Side-chain substitutions in a nanobody against Nostoc guanylate cyclase

The starting design was a 120-residue nanobody (VHH) modelled against a guanylate cyclase from Nostoc, possibly a single domain of the enzyme. All structures were computed, and calculation rather than experiment decided whether a substitution helped, hurt or left binding alone.

Target sequence: MLSPELLAKAFPFHFAFSRNREIVQTGEVLERISPEPLVGKLIEQHFQINRPKILIDFDAISKQPRALFILEFLHNGMQLKGQMMYQPEEEVIFFLGSPWITDTTSLAPLGIKLK

Starting nanobody: EVQLVESGGGLVQAGGSLRLSCAASGFTFSIFAFTWYRQAPGKEREWVAAINRDGSAIYADSVKGRFTISRDNSKNTVYLQMNSLKPEDTAVYYCNVLYVPSADDIYDYWGQGTQVTVSS

Predicted starting complex, target first:
């Protein structure tokens, strides 16, 4: 299994959650851009599932291993595209997501880049 | 040129209300989420509320139930309705857009801020 440190760098926008929808782990960039710590919070406090149209429920999500999920990070509206990977030994689901850009007008907001 | 201009701040008695506005220009307003932050003198900037493109909103615990964030895409404006104001709400309030197309491309836009002062 990849170490949490390597996973956080390889999938900087990932997160993992428990059966109770509690976030237990996040990628490096997702943590950096969040206005408050995500670990310990509930998924629905910070994310919504835009596709597929299913409840934020561990068992419902775990039955969708091949589906492509589109999530939205509510703080900044960033859409994330990825898969939900159930890990039965740890009783967690990993969302291995990356930014999803749907509108070419995103090229217009050029400005000071954060380092 | 991306611009965010806050307005509506002022002096108000505790228990009162204010509505802040953030007028946005230079980009496609309707596809972005917006965030309010605040900063009191000598303190770090604090997240207050965010509203996504479909109008779903989230709030910091310190303002939940008292503040309401909203948006009007026809006016390219975001609002923060602040009710039941307390002296600890005294701060400069900033409108923010954070655009993250990739791990290496994080773009951060801020307005100049509007002062809110809540007297006891």
């Amino acid at each position: 299994m990849l170490s949490p440190e390597l996973l956080a760098k390889a999938f900087p926008f990932h997160f993992a959650f428990s059966r109770n929808r509690e976030i237990v782990q996040t990628g490096e960039v997702l943590e950096r851009i969040s206005p408050e710590p995500l670990v310990g919070k509930l998924i629905e406090q910070h994310f919504q599932i835009n596709r597929p149209k299913i409840l934020i429920d561990f068992d419902a999500i775990s039955k969708q291993p091949r589906a492509l999920f589109i999530l939205e990070f509510l703080h900044n509206g960033m859409q994330l595209k990825g898969q939900m990977m159930y890990q039965p030994e740890e009783e967690v689901i990993f969302f291995l997501g990356s930014p999803w850009i749907t509108d070419t007008t995103s090229l217009a907001p050029l400005g000071i880049k954060l380092k | 040129e991306v611009q965010l201009v806050e307005s509506g701040g002022g002096l108000v008695q505790a228990g009162g209300s204010l509505r802040l506005s953030c007028a946005a220009s230079g980009f496609t307003f309707s596809i972005f989420a917006f965030t309010w932050y605040r900063q009191a003198p000598g303190k770090e900037r604090e997240w207050v509320a965010a509203i996504n493109r479909d109008g779903s909103a989230i709030y910091a615990d310190s303002v939940k139930g008292r503040f309401t964030i909203s948006r009007d895409n026809s006016k390219n404006t975001v609002y923060l309705q602040m009710n039941s104001l307390k002296p600890e709400d005294t701060a400069v309030y900033y409108c923010n857009v954070l655009y993250v197309p990739s791990a290496d491309d994080i773009y951060d836009y801020w307005g100049q801020g509007t002062q809110v002062t809540v007297s006891s």

Numbering runs sequentially along each chain rather than by an antibody scheme. The nanobody's Ala33, Thr35, Trp47, Ala50, Ile58 and Leu98 gathered around the target's Leu74–His75–Asn76 loop, and its Asn52 hydrogen-bonded to target Glu72. CDR3 lay across a largely hydrophobic surface including target Phe13, Ile33, Met78, Ile101, Leu110 and Ile112, with a salt bridge from binder Asp105 to target Lys113. In CDR1, Phe27 and Phe32 rested on target Pro109. Each mutant was built from and compared with the best design so far, called the reference.

Mutant 1 had phenylalanine in place of Ala103, a CDR3 residue that lay against target Phe13. It was predicted to associate less readily than the reference. No reliable pose emerged, so its contacts were unknown, but an aromatic ring may have needed more room than the methyl group had occupied.

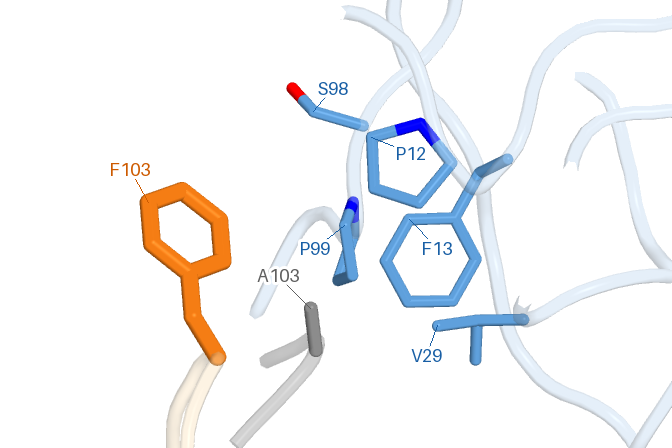
Phenylalanine in place of Ala103, overlaid on the earlier pose near target Pro12, Phe13 and Val29, with the old side chain gray, the new one orange and target residues blue. Only one of the repeated predictions is pictured each time, with dashes for its possible hydrogen bonds; the text follows the consensus of the predictions, so the two can differ.

Mutant 2 put glycine in place of the same Ala103, removing the methyl beside target Phe13. This likely made a looser binder, again without a trustworthy pose. Glycine adds backbone freedom, so the two results suggested that a small residue able to steady the loop suited this spot.

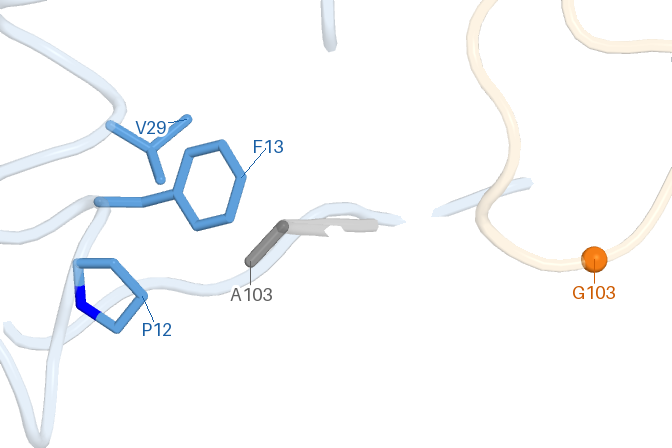
Glycine in place of Ala103, overlaid on the earlier pose near target Pro12, Phe13 and Val29.

Mutant 3 carried leucine in place of Tyr109 in CDR3. The tyrosine had packed against target Leu110 and hydrogen-bonded to its backbone. The complex was expected to form far less readily, and the binder could not be placed with confidence. Leucine's shorter, branched shape may have fitted poorly against that target residue.

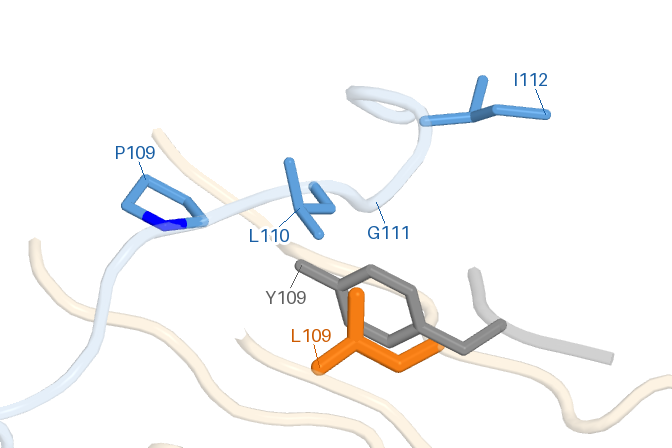
Leucine in place of Tyr109, with target Pro109, Leu110 and Ile112.

Mutant 4 had serine in place of Val100, the CDR3 residue nestled among target Phe13, Ile33 and Met78. The result was a large loss in predicted affinity, with no dependable pose. A small hydroxyl side chain probably could not reproduce valine's fit among three nonpolar neighbours.

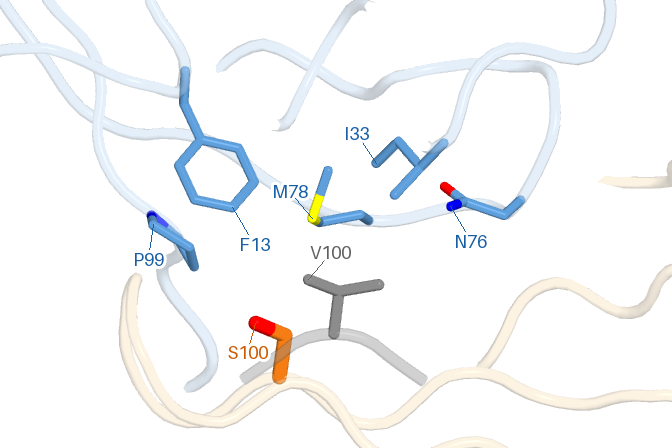
Serine in place of Val100, with target Phe13, Ile33 and Met78.

Mutant 5 introduced arginine in place of Phe32, which had rested on target Pro109 from CDR1. The modelled hold on the target was stronger, and this became the reference. Arg32 lay against target Leu107, perhaps using its long aliphatic stem while leaving the charged tip in water. No salt bridge appeared, so charge pairing was not an evident explanation.

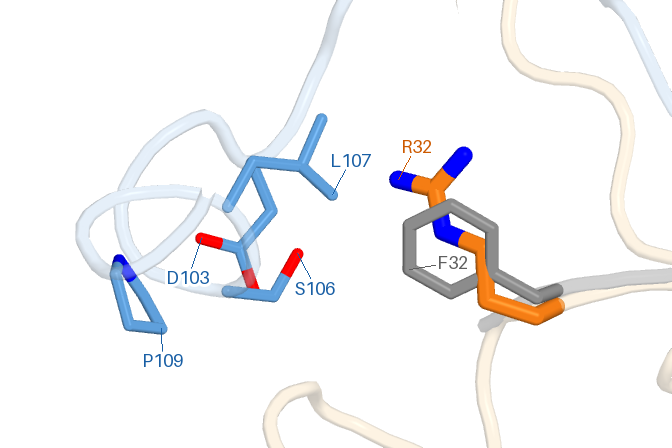
Arginine in place of Phe32, with target Asp103, Leu107 and Pro109.

Mutant 6 tried isoleucine in place of Val100, in the cluster of target Phe13, Ile33 and Met78. The calculation showed a large regression from the reference and gave no convincing pose. Isoleucine keeps valine's branching and adds just one carbon, which suggested that the site selected for size as well as hydrophobicity.

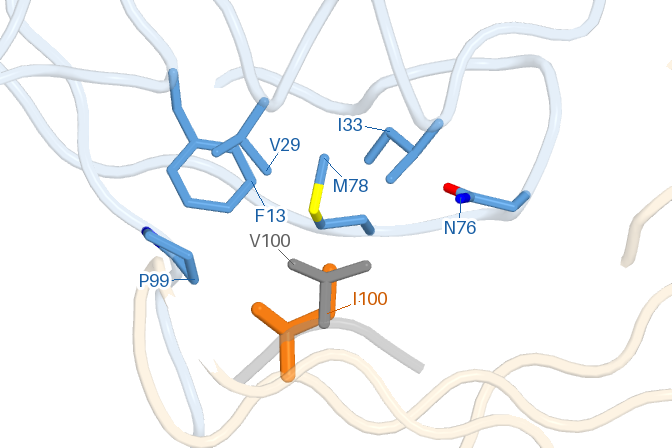
Isoleucine in place of Val100, with target Phe13, Ile33 and Met78.

Mutant 7 had phenylalanine in place of Ile106, a CDR3 residue then touching target Ile33 and Leu114. It was predicted to associate far less readily. Without a reliable pose the cause was uncertain, though a broad, rigid ring may not have fitted where the aliphatic side chain had.

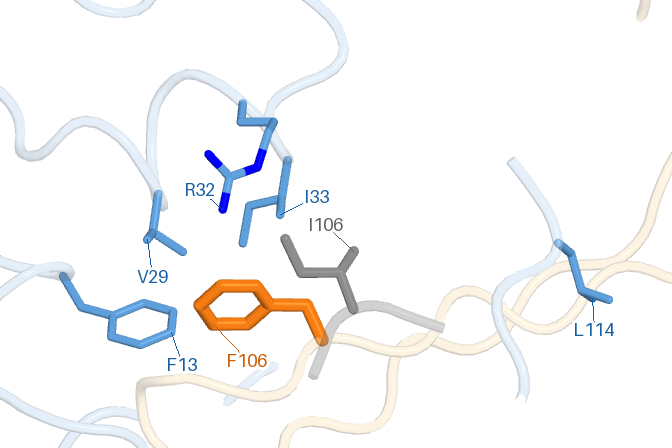
Phenylalanine in place of Ile106, with target Arg32, Ile33 and Leu114.

Mutant 8 combined isoleucine in place of Thr28 in CDR1 with leucine in place of Pro101 in CDR3. The threonine had contacted target Ser106, and the proline target Ile101. Together they likely made a tighter binder, and both were carried forward. Ile28 only grazed target Thr105, while Leu101 kept Ile101 and also reached target Leu107; binder Val2 lost contact with target Leu110. Wider hydrophobic packing was a plausible reason, but neither substitution was tested alone.

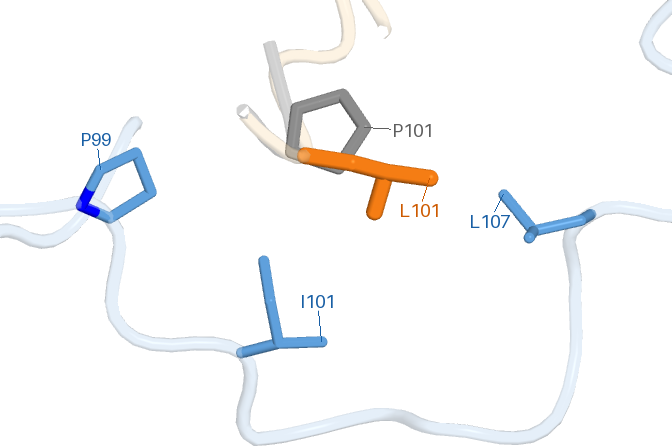
Leucine in place of Pro101, with target Pro99, Ile101 and Leu107.

Mutant 9 put serine in place of Ile58, the CDR2 residue covering target Leu74 and His75. The complex was expected to form much less readily, and its pose was uncertain. Serine presumably offered too little nonpolar surface to cover that part of the loop.

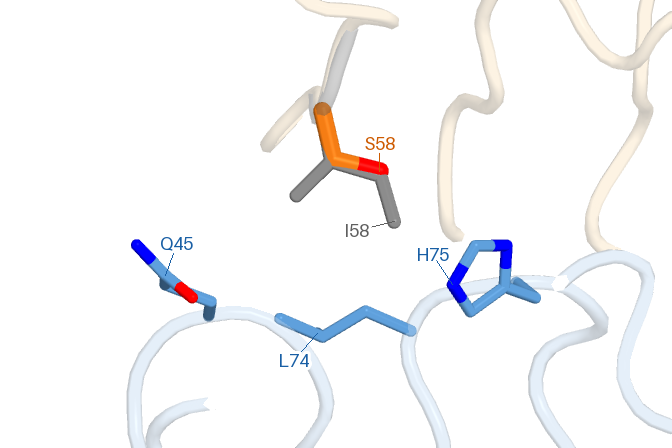
Serine in place of Ile58, overlaid on the earlier pose near target Gln45, Leu74 and His75.

Mutant 10 had glutamine in place of Leu98 in CDR3, where the leucine touched target Ile33 and Asn76. Predicted affinity rose, making this the new reference. Gln98 hydrogen-bonded to Asn76, and pairing two amides probably suited that polar residue better than covering it with hydrocarbon. Binder Tyr37 traded packing on target Pro35 for a hydrogen bond to His75, against which binder Thr35 now packed too. The binder's Val2 regained target Leu110, while its Ala103 left target Phe13.

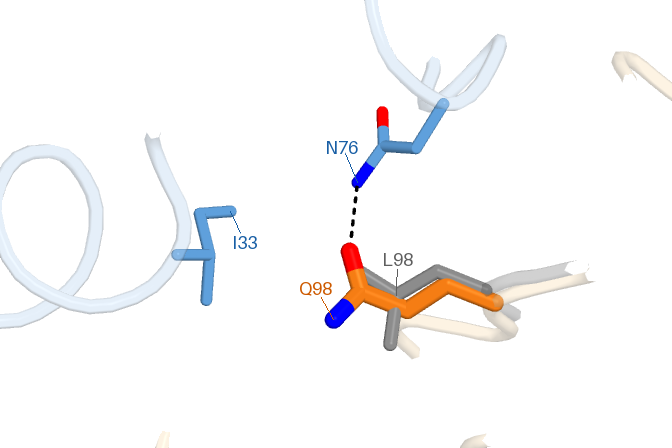
Glutamine in place of Leu98, with target Ile33 and Asn76.

Mutant 11 carried aspartate in place of Asn52, which lay against target Glu72 from CDR2. The computed hold was essentially unchanged, so the reference stood. Asp52 kept the contact, but both it and binder Asp54 now sat near the glutamate's like charge. Binder Ile106 gained packing on target Ile33, while Val2 and Tyr99 lost their target contacts. These changes did not explain why the expected repulsion cost so little.

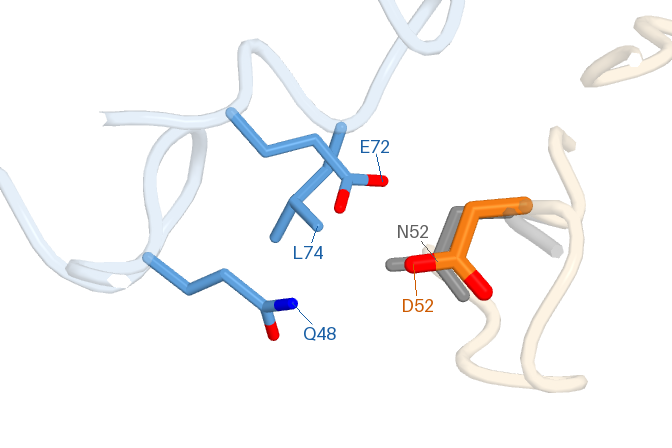
Aspartate in place of Asn52, with target Gln48, Glu72 and Leu74.

Mutant 12 had serine in place of Arg53, a CDR2 residue that only brushed target Glu72 and Gln79. The prediction showed no real change, and the substitution was not kept. Ser53 made no lasting contact, suggesting that the arginine had contributed little. Binder Thr35 and Tyr37 lost some contacts with target His75, perhaps offset by Trp47 reaching target Glu36 and His46 and by Ile106 meeting target Ile33.

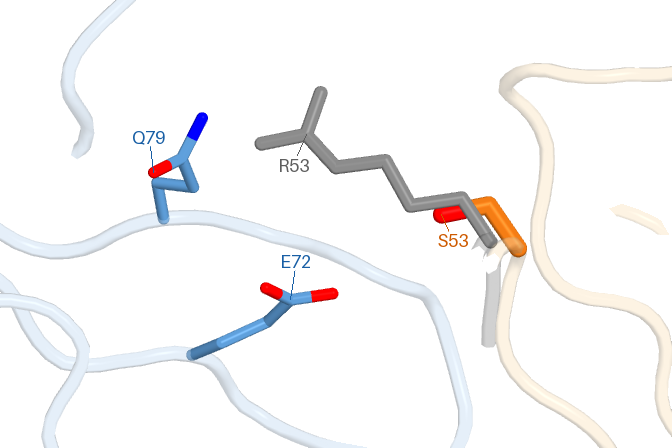
Serine in place of Arg53, with target Glu72 and Gln79.

Mutant 13 paired leucine in place of Ile31 in CDR1 with lysine in place of Ile106 in CDR3. Ile31 had grazed target Ser106, and Ile106 now only skimmed target Val29, Arg32 and Ile33. The mutant was predicted to associate less readily than the reference. Leu31 remained marginal, whereas Lys106 packed on Ile33 and brought its positive charge close to the target's Arg32. Binder Trp47 also shifted from target His75 to Glu36 and His46. Repulsion was a reasonable suspect, though the pairing prevented assigning blame.

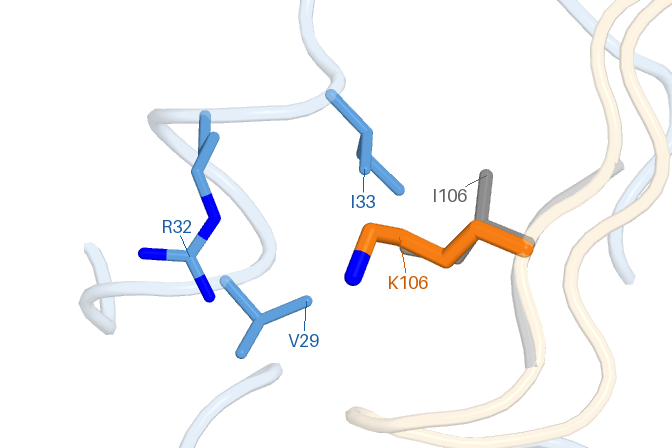
Lysine in place of Ile106, with target Val29, Arg32 and Ile33.

Mutant 14 had isoleucine in place of Thr35 in CDR1 and phenylalanine in place of Val100 in CDR3. The threonine had packed on target His75 and hydrogen-bonded to its backbone, and the valine had touched target Phe13 and Met78. This likely made a much looser binder, and the pose shifted. Ile35 kept the packing without the hydrogen bond, Phe100 lay on Asn76 and Met78 rather than Phe13, and binder Tyr37 lost His75. A new salt bridge from binder Arg32 to target Asp103 did not compensate. Crowding at position 100 would agree with mutant 6, but either substitution could have been responsible.

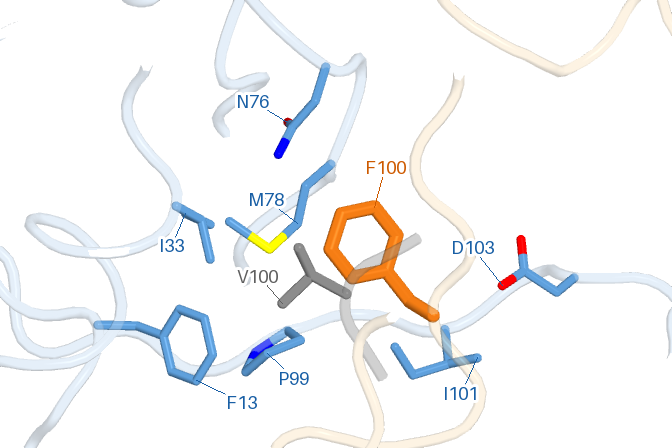
Phenylalanine in place of Val100, with target Phe13, Asn76 and Met78.

Mutant 15 put methionine in place of Tyr109, which still packed on target Leu110 and bonded to its backbone. The complex was expected to form about as readily, and the tyrosine stayed. Met109 kept the packing alone, so the hydrogen bond appeared dispensable here. Methionine's reach and flexibility may explain the contrast with leucine, although that was tested in an earlier reference.

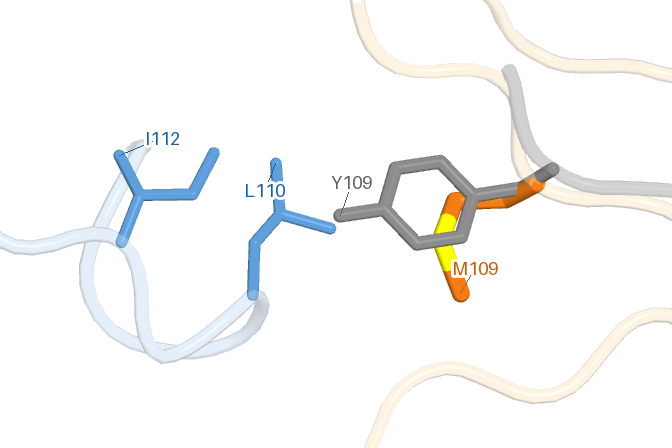
Methionine in place of Tyr109, with target Leu110 and Ile112.

Mutant 16 had threonine in place of Ser56, a CDR2 residue in slight contact with target Gln48. It gave a gain in predicted affinity and became the reference. Thr56 packed against target Leu74, probably through its added methyl group. Binder Asn52 gained a hydrogen bond to Gln48, while Asp54 came near the like charge of target Glu72.

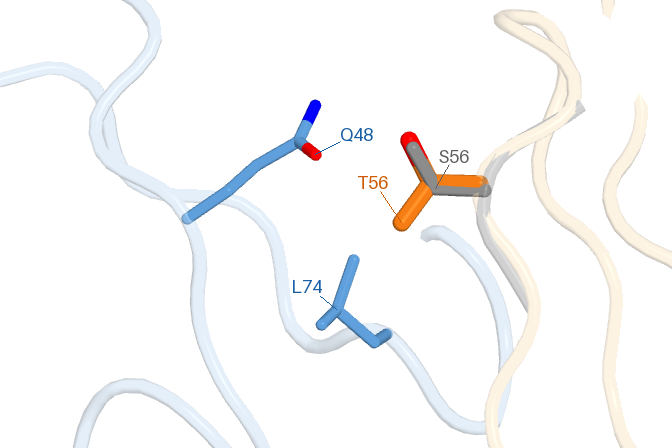
Threonine in place of Ser56, with target Gln48 and Leu74.

Mutant 16 was the best design overall, predicted to bind far better than the start and with a confidently modelled interface. It carried Ile28, Arg32, Thr56, Gln98 and Leu101.

Final nanobody: EVQLVESGGGLVQAGGSLRLSCAASGFIFSIRAFTWYRQAPGKEREWVAAINRDGTAIYADSVKGRFTISRDNSKNTVYLQMNSLKPEDTAVYYCNVQYVLSADDIYDYWGQGTQVTVSS

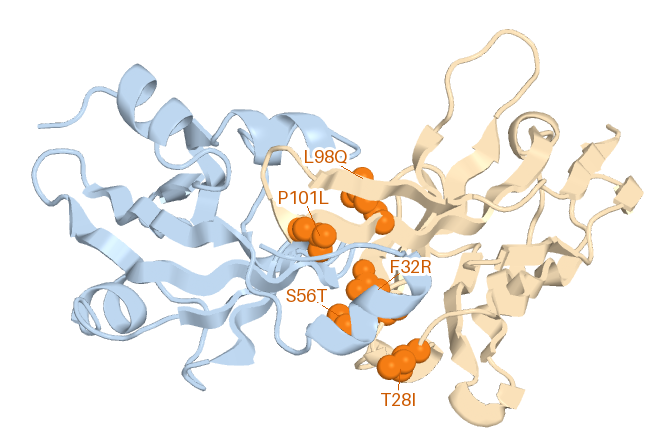
The final complex, with the target pale blue, the binder pale orange and side chains that differ from the start shown as orange spheres.

Overall, the predictions favored a binder that met the target's Leu74–His75–Asn76 loop with mixed chemistry: nonpolar cover for Leu74 from Ile58 and Thr56, hydrogen bonds to His75 from Thr35, Tyr37 and Trp47, and an amide at position 98 for Asn76. On the hydrophobic surface, they favored valine at binder position 100 against target Phe13 and Met78, alanine at 103, isoleucine at 106, and tyrosine or methionine at 109 against target Leu110. Arginine at 32 was preferred to phenylalanine, and Leu101, introduced together with Ile28, reached target Ile101 and Leu107. Positions 52 and 53 tolerated the changes tried. The predictions argued against serine at 58 or 100, extra bulk at 100, 103 or 106, glycine at 103, leucine at 109 and, less certainly, a positive charge beside the target's Arg32.